Side-chain replacements in an antibody against a Herbaspirillum WGR domain-containing protein

A methionine at the very start of the target chain lies beside strands that mix hydrophobic and charged side chains. Together they form the site studied here, on a WGR domain-containing protein from Herbaspirillum.

The target sequence, possibly one domain of the protein: MKKIEFNGYLIVYLTDNLFGRWRGSFAVLKNRAEVSRGSLPLQARSAEDAESELLAAAKRCMAHPLAA

The starting antibody Fv: VH: EVQLLESGGGLVQPGGSLRLSCAASGFTSWTDTMSWVRQAPGKGLEWVSSIIFFFGYIYYADSVKGRFTISRDNSKNTLYLQMNSLRAEDTAVYYCARERDDFDDDNNFSVVWGQGTTVTVSS VL: QAVLTQPASLSASPGASASLTCTLRSGINVGSYYIYWYQQKPGSPPQYLLRYKSDSNKQQGSGVPSRFSGSKDASANAGILLISGLQSEDEADYYCMIIHNNLSVFGGGTKLTVL

Backbone model:
Amino acid sequence: MKKIEFNGYLIVYLTDNLFGRWRGSFAVLKNRAEVSRGSLPLQARSAEDAESELLAAAKRCMAHPLAA
Amino acid sequence: EVQLLESGGGLVQPGGSLRLSCAASGFTSWTDTMSWVRQAPGKGLEWVSSIIFFFGYIYYADSVKGRFTISRDNSKNTLYLQMNSLRAEDTAVYYCARERDDFDDDNNFSVVWGQGTTVTVSS
Amino acid sequence: QAVLTQPASLSASPGASASLTCTLRSGINVGSYYIYWYQQKPGSPPQYLLRYKSDSNKQQGSGVPSRFSGSKDASANAGILLISGLQSEDEADYYCMIIHNNLSVFGGGTKLTVL
């Protein structure tokens, strides 16, 4: 299980290859509280690409600017 | 201080079953990964299985897949290893290990090992 | 080919330094991994020593003396456990470990003798 800090959030994540297919799970935390979570199949063909794809998804699920 | 105590080891014939337990004396955390690691007499460490509490992911070594099942009971702070279809090569001391990672601070990373429980598979 | 390779034994004198290697097989780059190190004395369970990924990303186990340190030799594709100022109590088996594809993989272990 891995972690990365981004914009004051902590992203905790994991990828694996199950039956030849990449998948991943992540959680986005702020101040030790879970803000969002996701699990998804991944289109990547390597571990490195799987992590990049998952982190991009996690960043899209992070808090958006509030609507005016 | 967290302590881990394994139990349930013993002598069993090939094809038999055993269930190992690992009782944790402290609080479990959602950031824990708990594992079973075995050591055959005079041999090195061999990872057997892990459960990542945060995501609920479970992994097995190829040598035990389909025969062993890791599980936990959070109300009892106990990790289990159900071992079926035992073979002579499963003879080992079985250790329980807990990895705790505080996501906010890498300095709060720790690993604790139990004392081990001995499994002997012999005719 | 084994994922991790450690020499079976190593000897060193009291007060000297010992450099224990953990070599990753071809196709696995040491730079991408935490290398975990464990000590085991006869009749006892393993004990966690430290993990090392880089000088800015490492962690020493609680109560582990600072004379134990981790490093890497990228040209040899190896993790290194350095033990300086060797003492008789450092005589033990030493295991490296990585998490590869979410599986924990141990090296075969090195028996360190302090003569």

All structures and binding outcomes here come from computation, and none is measured in a laboratory. HC and LC mark the antibody's heavy and light chains, each numbered sequentially, and residues without a prefix belong to the target. Each step makes one replacement in the running best, initially the starting design.

1. HC phenylalanine 55 to valine alters a CDR-H2 ring that rests against Met1, Val12, Tyr13, Leu14, Ser25, Phe26 and Arg37. Predicted binding is severely impaired. The variant has no reliable pose, probably because valine cannot cover the surface that the ring spans.

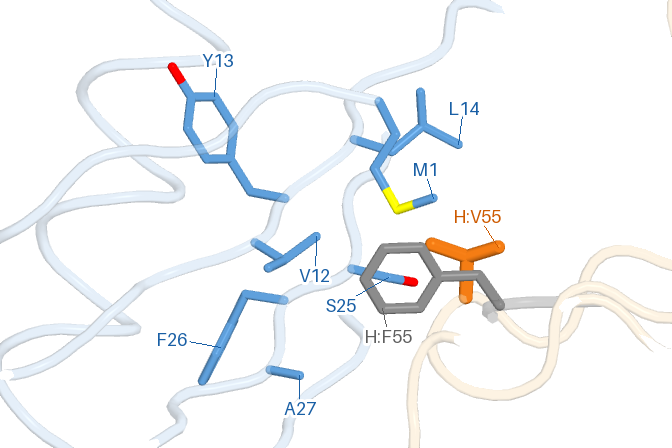
HC phenylalanine 55 to valine, with the old side chain gray, the new one orange, and target residues including Met1, Val12 and Leu14 blue. Only one of the repeated predictions is pictured each time, with dashes for its possible hydrogen bonds; the text follows the consensus of the predictions, so the two can differ.

2. HC phenylalanine 55 to lysine puts a positive charge in place of the same ring. The predicted call is much weaker binding. No dependable placement emerges. Lysine has reach, but burying its charge near Val12 and Leu14 is likely costly.

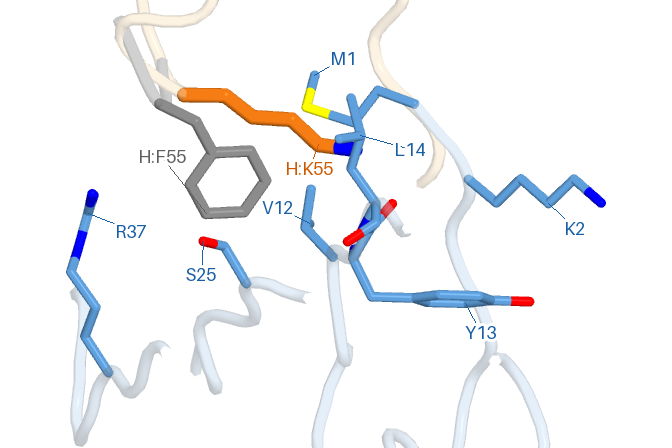
HC phenylalanine 55 to lysine, overlaid on the earlier pose near Met1, Val12 and Leu14.

3. HC tyrosine 59 to alanine removes a CDR-H2 hydrogen bond to Asp16. The computed outcome is essentially no change, and tyrosine stays. Alanine makes no lasting contact, but HC Tyr57 shifts its hydrogen bond from Ser25 to Asp16, which may compensate.

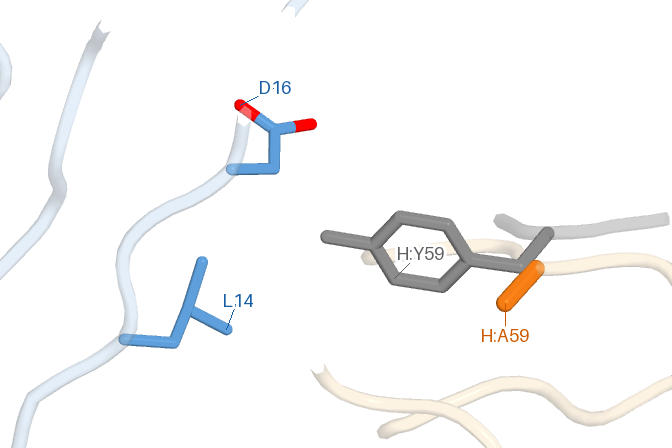
HC tyrosine 59 to alanine, beside Leu14 and Asp16.

4. HC phenylalanine 55 to tyrosine adds a hydroxyl to the ring lying on Val12, Leu14 and their neighbors. Predicted affinity falls far below the running best. The antibody cannot be placed with confidence, suggesting that the hydroxyl lacks either room or a hydrogen-bond partner.

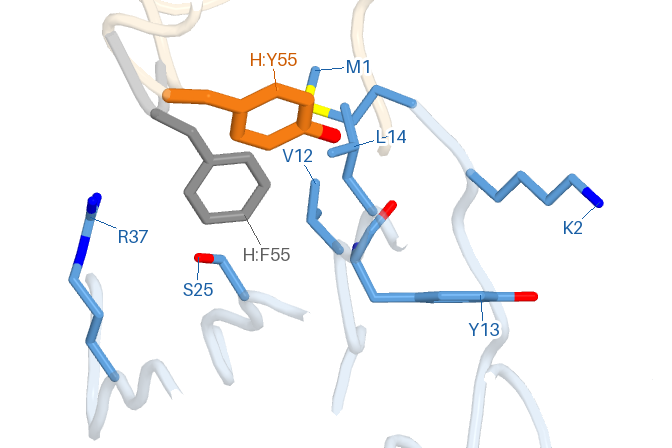
HC phenylalanine 55 to tyrosine, overlaid on the earlier pose near Val12, Tyr13 and Leu14.

5. HC phenylalanine 55 to glutamate offers an acid where the ring meets the hydrophobic patch and Arg37. Modelled binding is greatly impaired. Again there is no reliable pose. Any attraction to Arg37 seems unable to repay the lost packing, and phenylalanine stays.

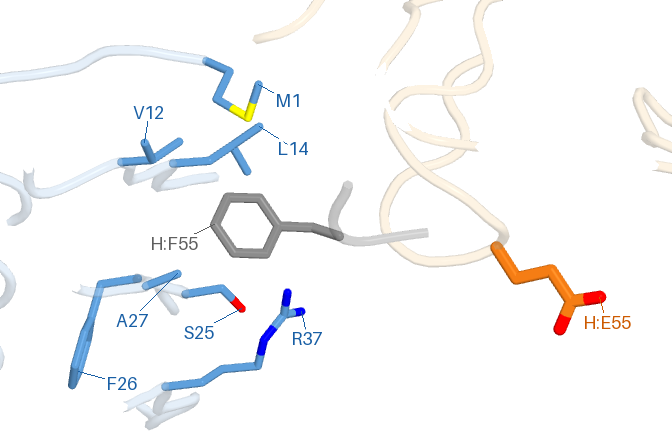
HC phenylalanine 55 to glutamate, overlaid on the earlier pose near Val12, Leu14 and Arg37.

6. HC phenylalanine 54 to glutamine changes the adjacent residue, which touches Met1, Val12, Ala27 and Arg37 and hydrogen-bonds to Arg37 through its backbone. The prediction is sharply reduced binding. No trustworthy pose results. Glutamine could make the same backbone bond, so losing the hydrophobic ring is the likelier cause.

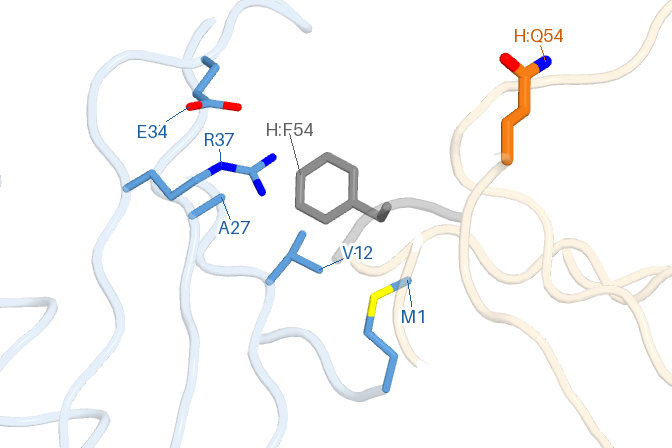
HC phenylalanine 54 to glutamine, overlaid on the earlier pose near Met1, Val12 and Ala27.

7. HC asparagine 108 to aspartate adds charge at a CDR-H3 position with no stable target contact. Computed binding is about the same, and the replacement is not kept. Aspartate also stays off the target, which probably accounts for the indifference.

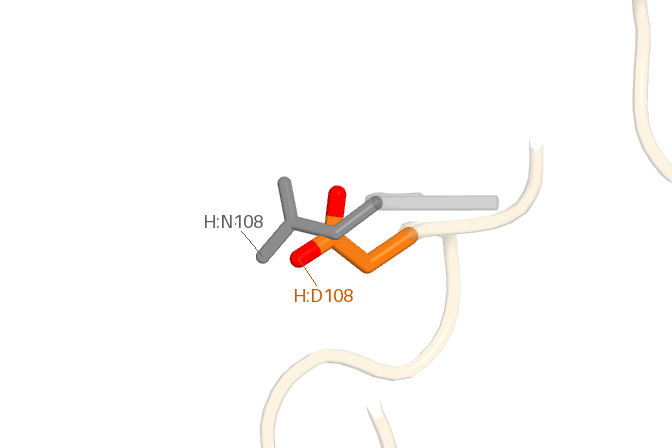
HC asparagine 108 to aspartate, with no target residue close enough to draw.

8. LC serine 104 to tryptophan enlarges a CDR-L3 residue that has no persistent contact with the target. Predicted affinity increases, and this variant becomes the running best. Tryptophan forms no steady contact either, so the contacts do not explain the gain. It might support neighboring loops.

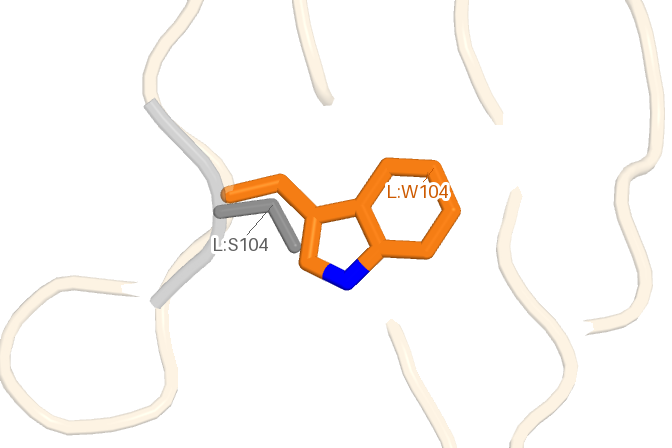
LC serine 104 to tryptophan, with no target residue close enough to draw.

9. LC asparagine 102 to aspartate changes a CDR-L3 amide that touches Leu14 and hydrogen-bonds to the Thr15 backbone. Predicted binding is impaired. Aspartate still touches Leu14, but the bond disappears, as does the contact between HC Ile52 and Leu14. The target backbone probably needs a hydrogen-bond donor, which aspartate's side chain lacks.

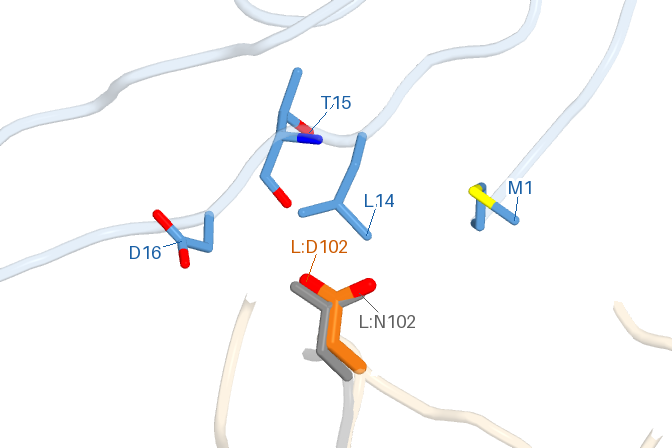
LC asparagine 102 to aspartate, beside Leu14, Thr15 and Asp16.

10. LC asparagine 102 to histidine puts a ring where the amide meets Leu14 and Thr15. The predicted call is little change, so asparagine stays. Histidine keeps both interactions, consistent with the need for a donor. It also touches Asp16, and HC Tyr57 settles against Asp16 and Ser25, without evident benefit.

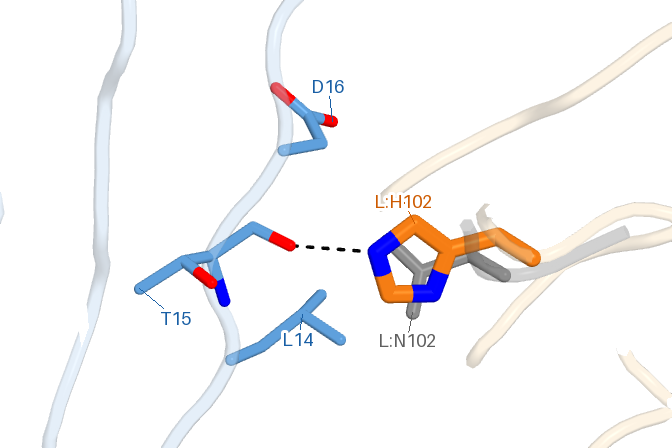
LC asparagine 102 to histidine, beside Leu14, Thr15 and Asp16.

11. HC isoleucine 52 to tryptophan enlarges a CDR-H2 side chain that touches Leu14 in the running best. The computed outcome is a decline in binding. Tryptophan reaches both Met1 and Leu14, and HC Tyr57 gains contact with Asp16. These additions do not explain the loss, though the bulk may strain nearby packing.

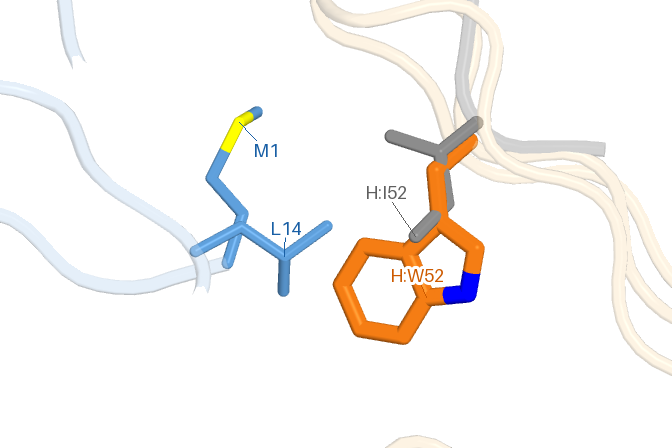
HC isoleucine 52 to tryptophan, beside Met1 and Leu14.

12. HC aspartate 101 to glutamate lengthens a CDR-H3 acid that forms a salt bridge with Lys3 in the starting design but now only grazes it. Predicted affinity rises, and the replacement is carried forward. Glutamate holds no stable target contact, while HC Tyr57 gains packing against Ser25. The benefit may be indirect, but its cause is unclear.

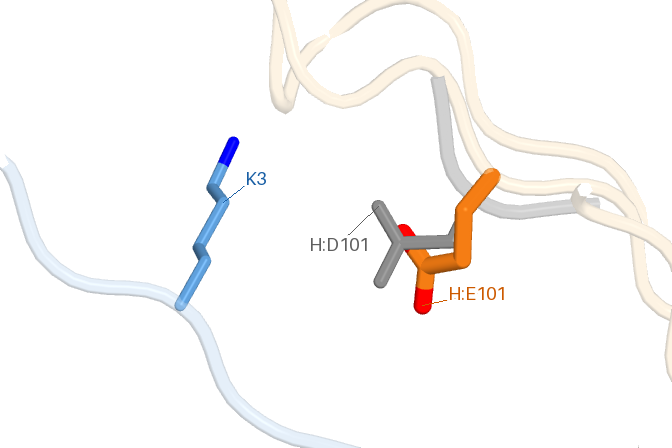
HC aspartate 101 to glutamate, near Lys3.

13. HC phenylalanine 54 to glutamine returns in the updated running best, where the ring touches Met1, Val12 and Ala27 and the backbone bonds to Arg37. Modelled binding is again severely impaired. With no dependable pose, the intervening replacements appear unable to make up for this ring.

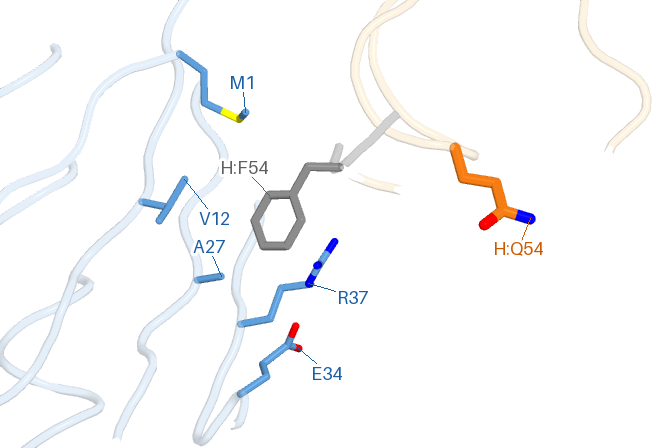
HC phenylalanine 54 to glutamine, overlaid on the earlier pose near Val12, Ala27 and Arg37.

14. HC aspartate 104 to tyrosine replaces a CDR-H3 acid that lies against Arg32 in a salt bridge. The prediction is much stronger binding, making this the running best. Tyrosine contacts Leu10, Leu29 and Arg32 and hydrogen-bonds to the Arg32 backbone. HC Asp102 recovers its starting salt bridge with Arg32, HC Phe55 reaches Ala27, and HC Tyr57 touches Asp16. The ring probably helps by covering the leucines while a nearby acid satisfies the arginine.

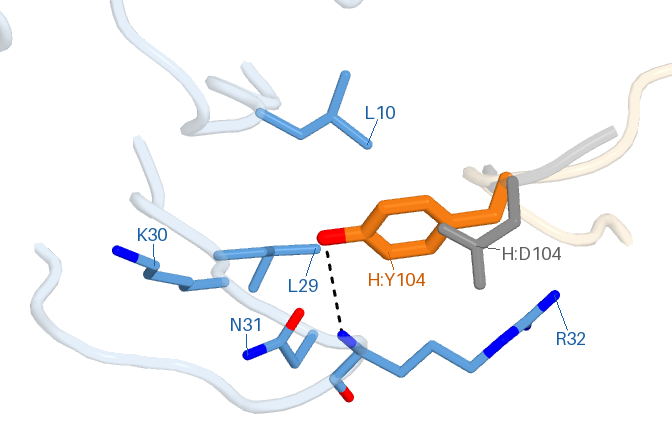
HC aspartate 104 to tyrosine, beside Leu10, Leu29 and Arg32.

15. HC tyrosine 104 to threonine shrinks the residue now spanning Leu10, Leu29 and Arg32. Computed binding declines, so tyrosine stays. Threonine touches and hydrogen-bonds to Arg32 but misses both leucines, which suggests that a polar contact alone cannot match the ring's coverage.

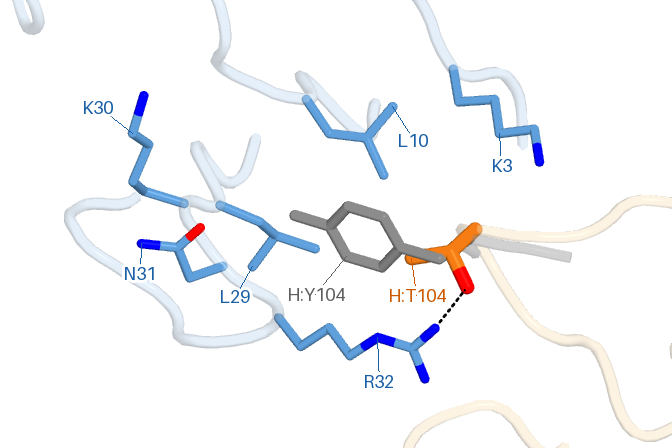
HC tyrosine 104 to threonine, beside Leu10, Leu29 and Arg32.

16. HC aspartate 106 to proline removes a CDR-H3 salt bridge with Lys3. Predicted affinity roughly matches the running best, which is retained. Proline makes no lasting target contact. The bridge may contribute little, as is common for charge pairs exposed to water.

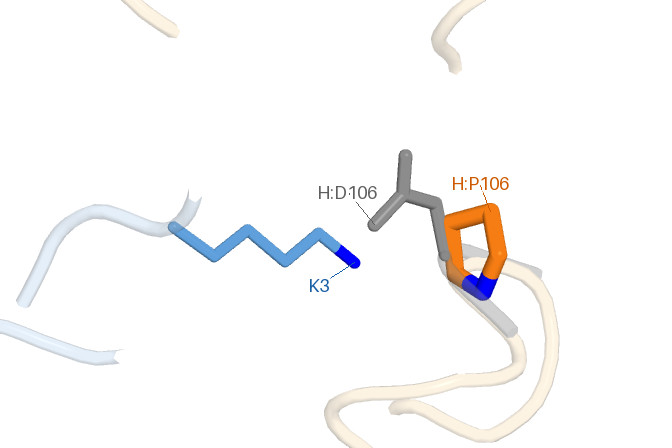
HC aspartate 106 to proline, near Lys3.

17. HC isoleucine 52 to phenylalanine replaces a side chain that now rests on Met1. Predicted binding is impaired, and isoleucine stays. Phenylalanine finds no steady target contact. Together with the tryptophan result, this suggests that a compact aliphatic group fits better here than an aromatic ring.

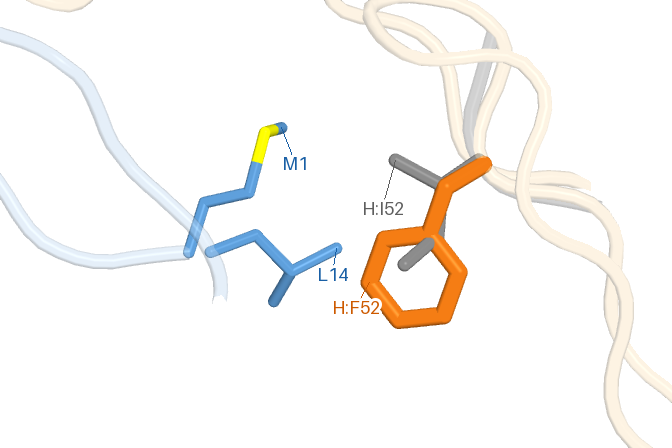
HC isoleucine 52 to phenylalanine, near Met1 and Leu14.

The overall best is the design from step 14, combining LC serine 104 to tryptophan, HC aspartate 101 to glutamate and HC aspartate 104 to tyrosine. It is predicted to bind far better than the start, with a confidently modelled interface.

Its sequence: VH: EVQLLESGGGLVQPGGSLRLSCAASGFTSWTDTMSWVRQAPGKGLEWVSSIIFFFGYIYYADSVKGRFTISRDNSKNTLYLQMNSLRAEDTAVYYCAREREDFYDDNNFSVVWGQGTTVTVSS VL: QAVLTQPASLSASPGASASLTCTLRSGINVGSYYIYWYQQKPGSPPQYLLRYKSDSNKQQGSGVPSRFSGSKDASANAGILLISGLQSEDEADYYCMIIHNNLWVFGGGTKLTVL

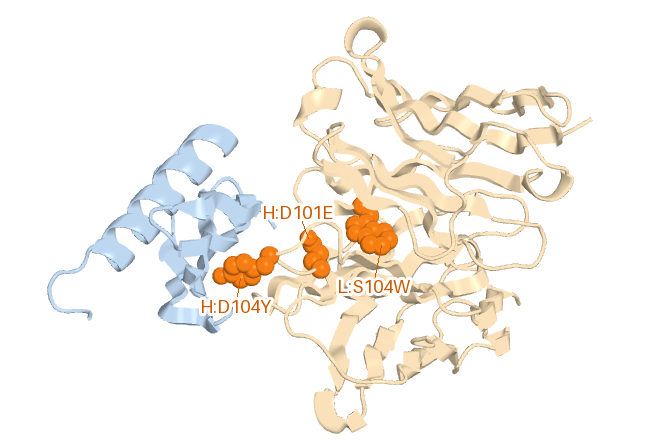
The final complex, with the target pale blue, the binder pale orange, and side chains that differ from the start as orange spheres.

For this target, the predictions favor phenylalanines at HC 54 and 55, covering the hydrophobic surface around Met1, Val12, Leu14 and Ala27. They favor tyrosine at HC 104 to reach Leu10 and Leu29, with HC Asp102 available to pair with Arg32. LC 102 appears to need a donor for the Thr15 backbone, either asparagine or histidine, and HC 52 fares best with isoleucine among the residues tried. LC Trp104 and HC Glu101 are preferred without steady target contacts, whereas the polar contacts of HC Tyr59 and HC Asp106 each seem dispensable.

The predictions argue against smaller, charged or hydroxyl-bearing side chains at HC 55, glutamine at HC 54, aromatic bulk at HC 52, an acid at LC 102 and short polar residues at HC 104.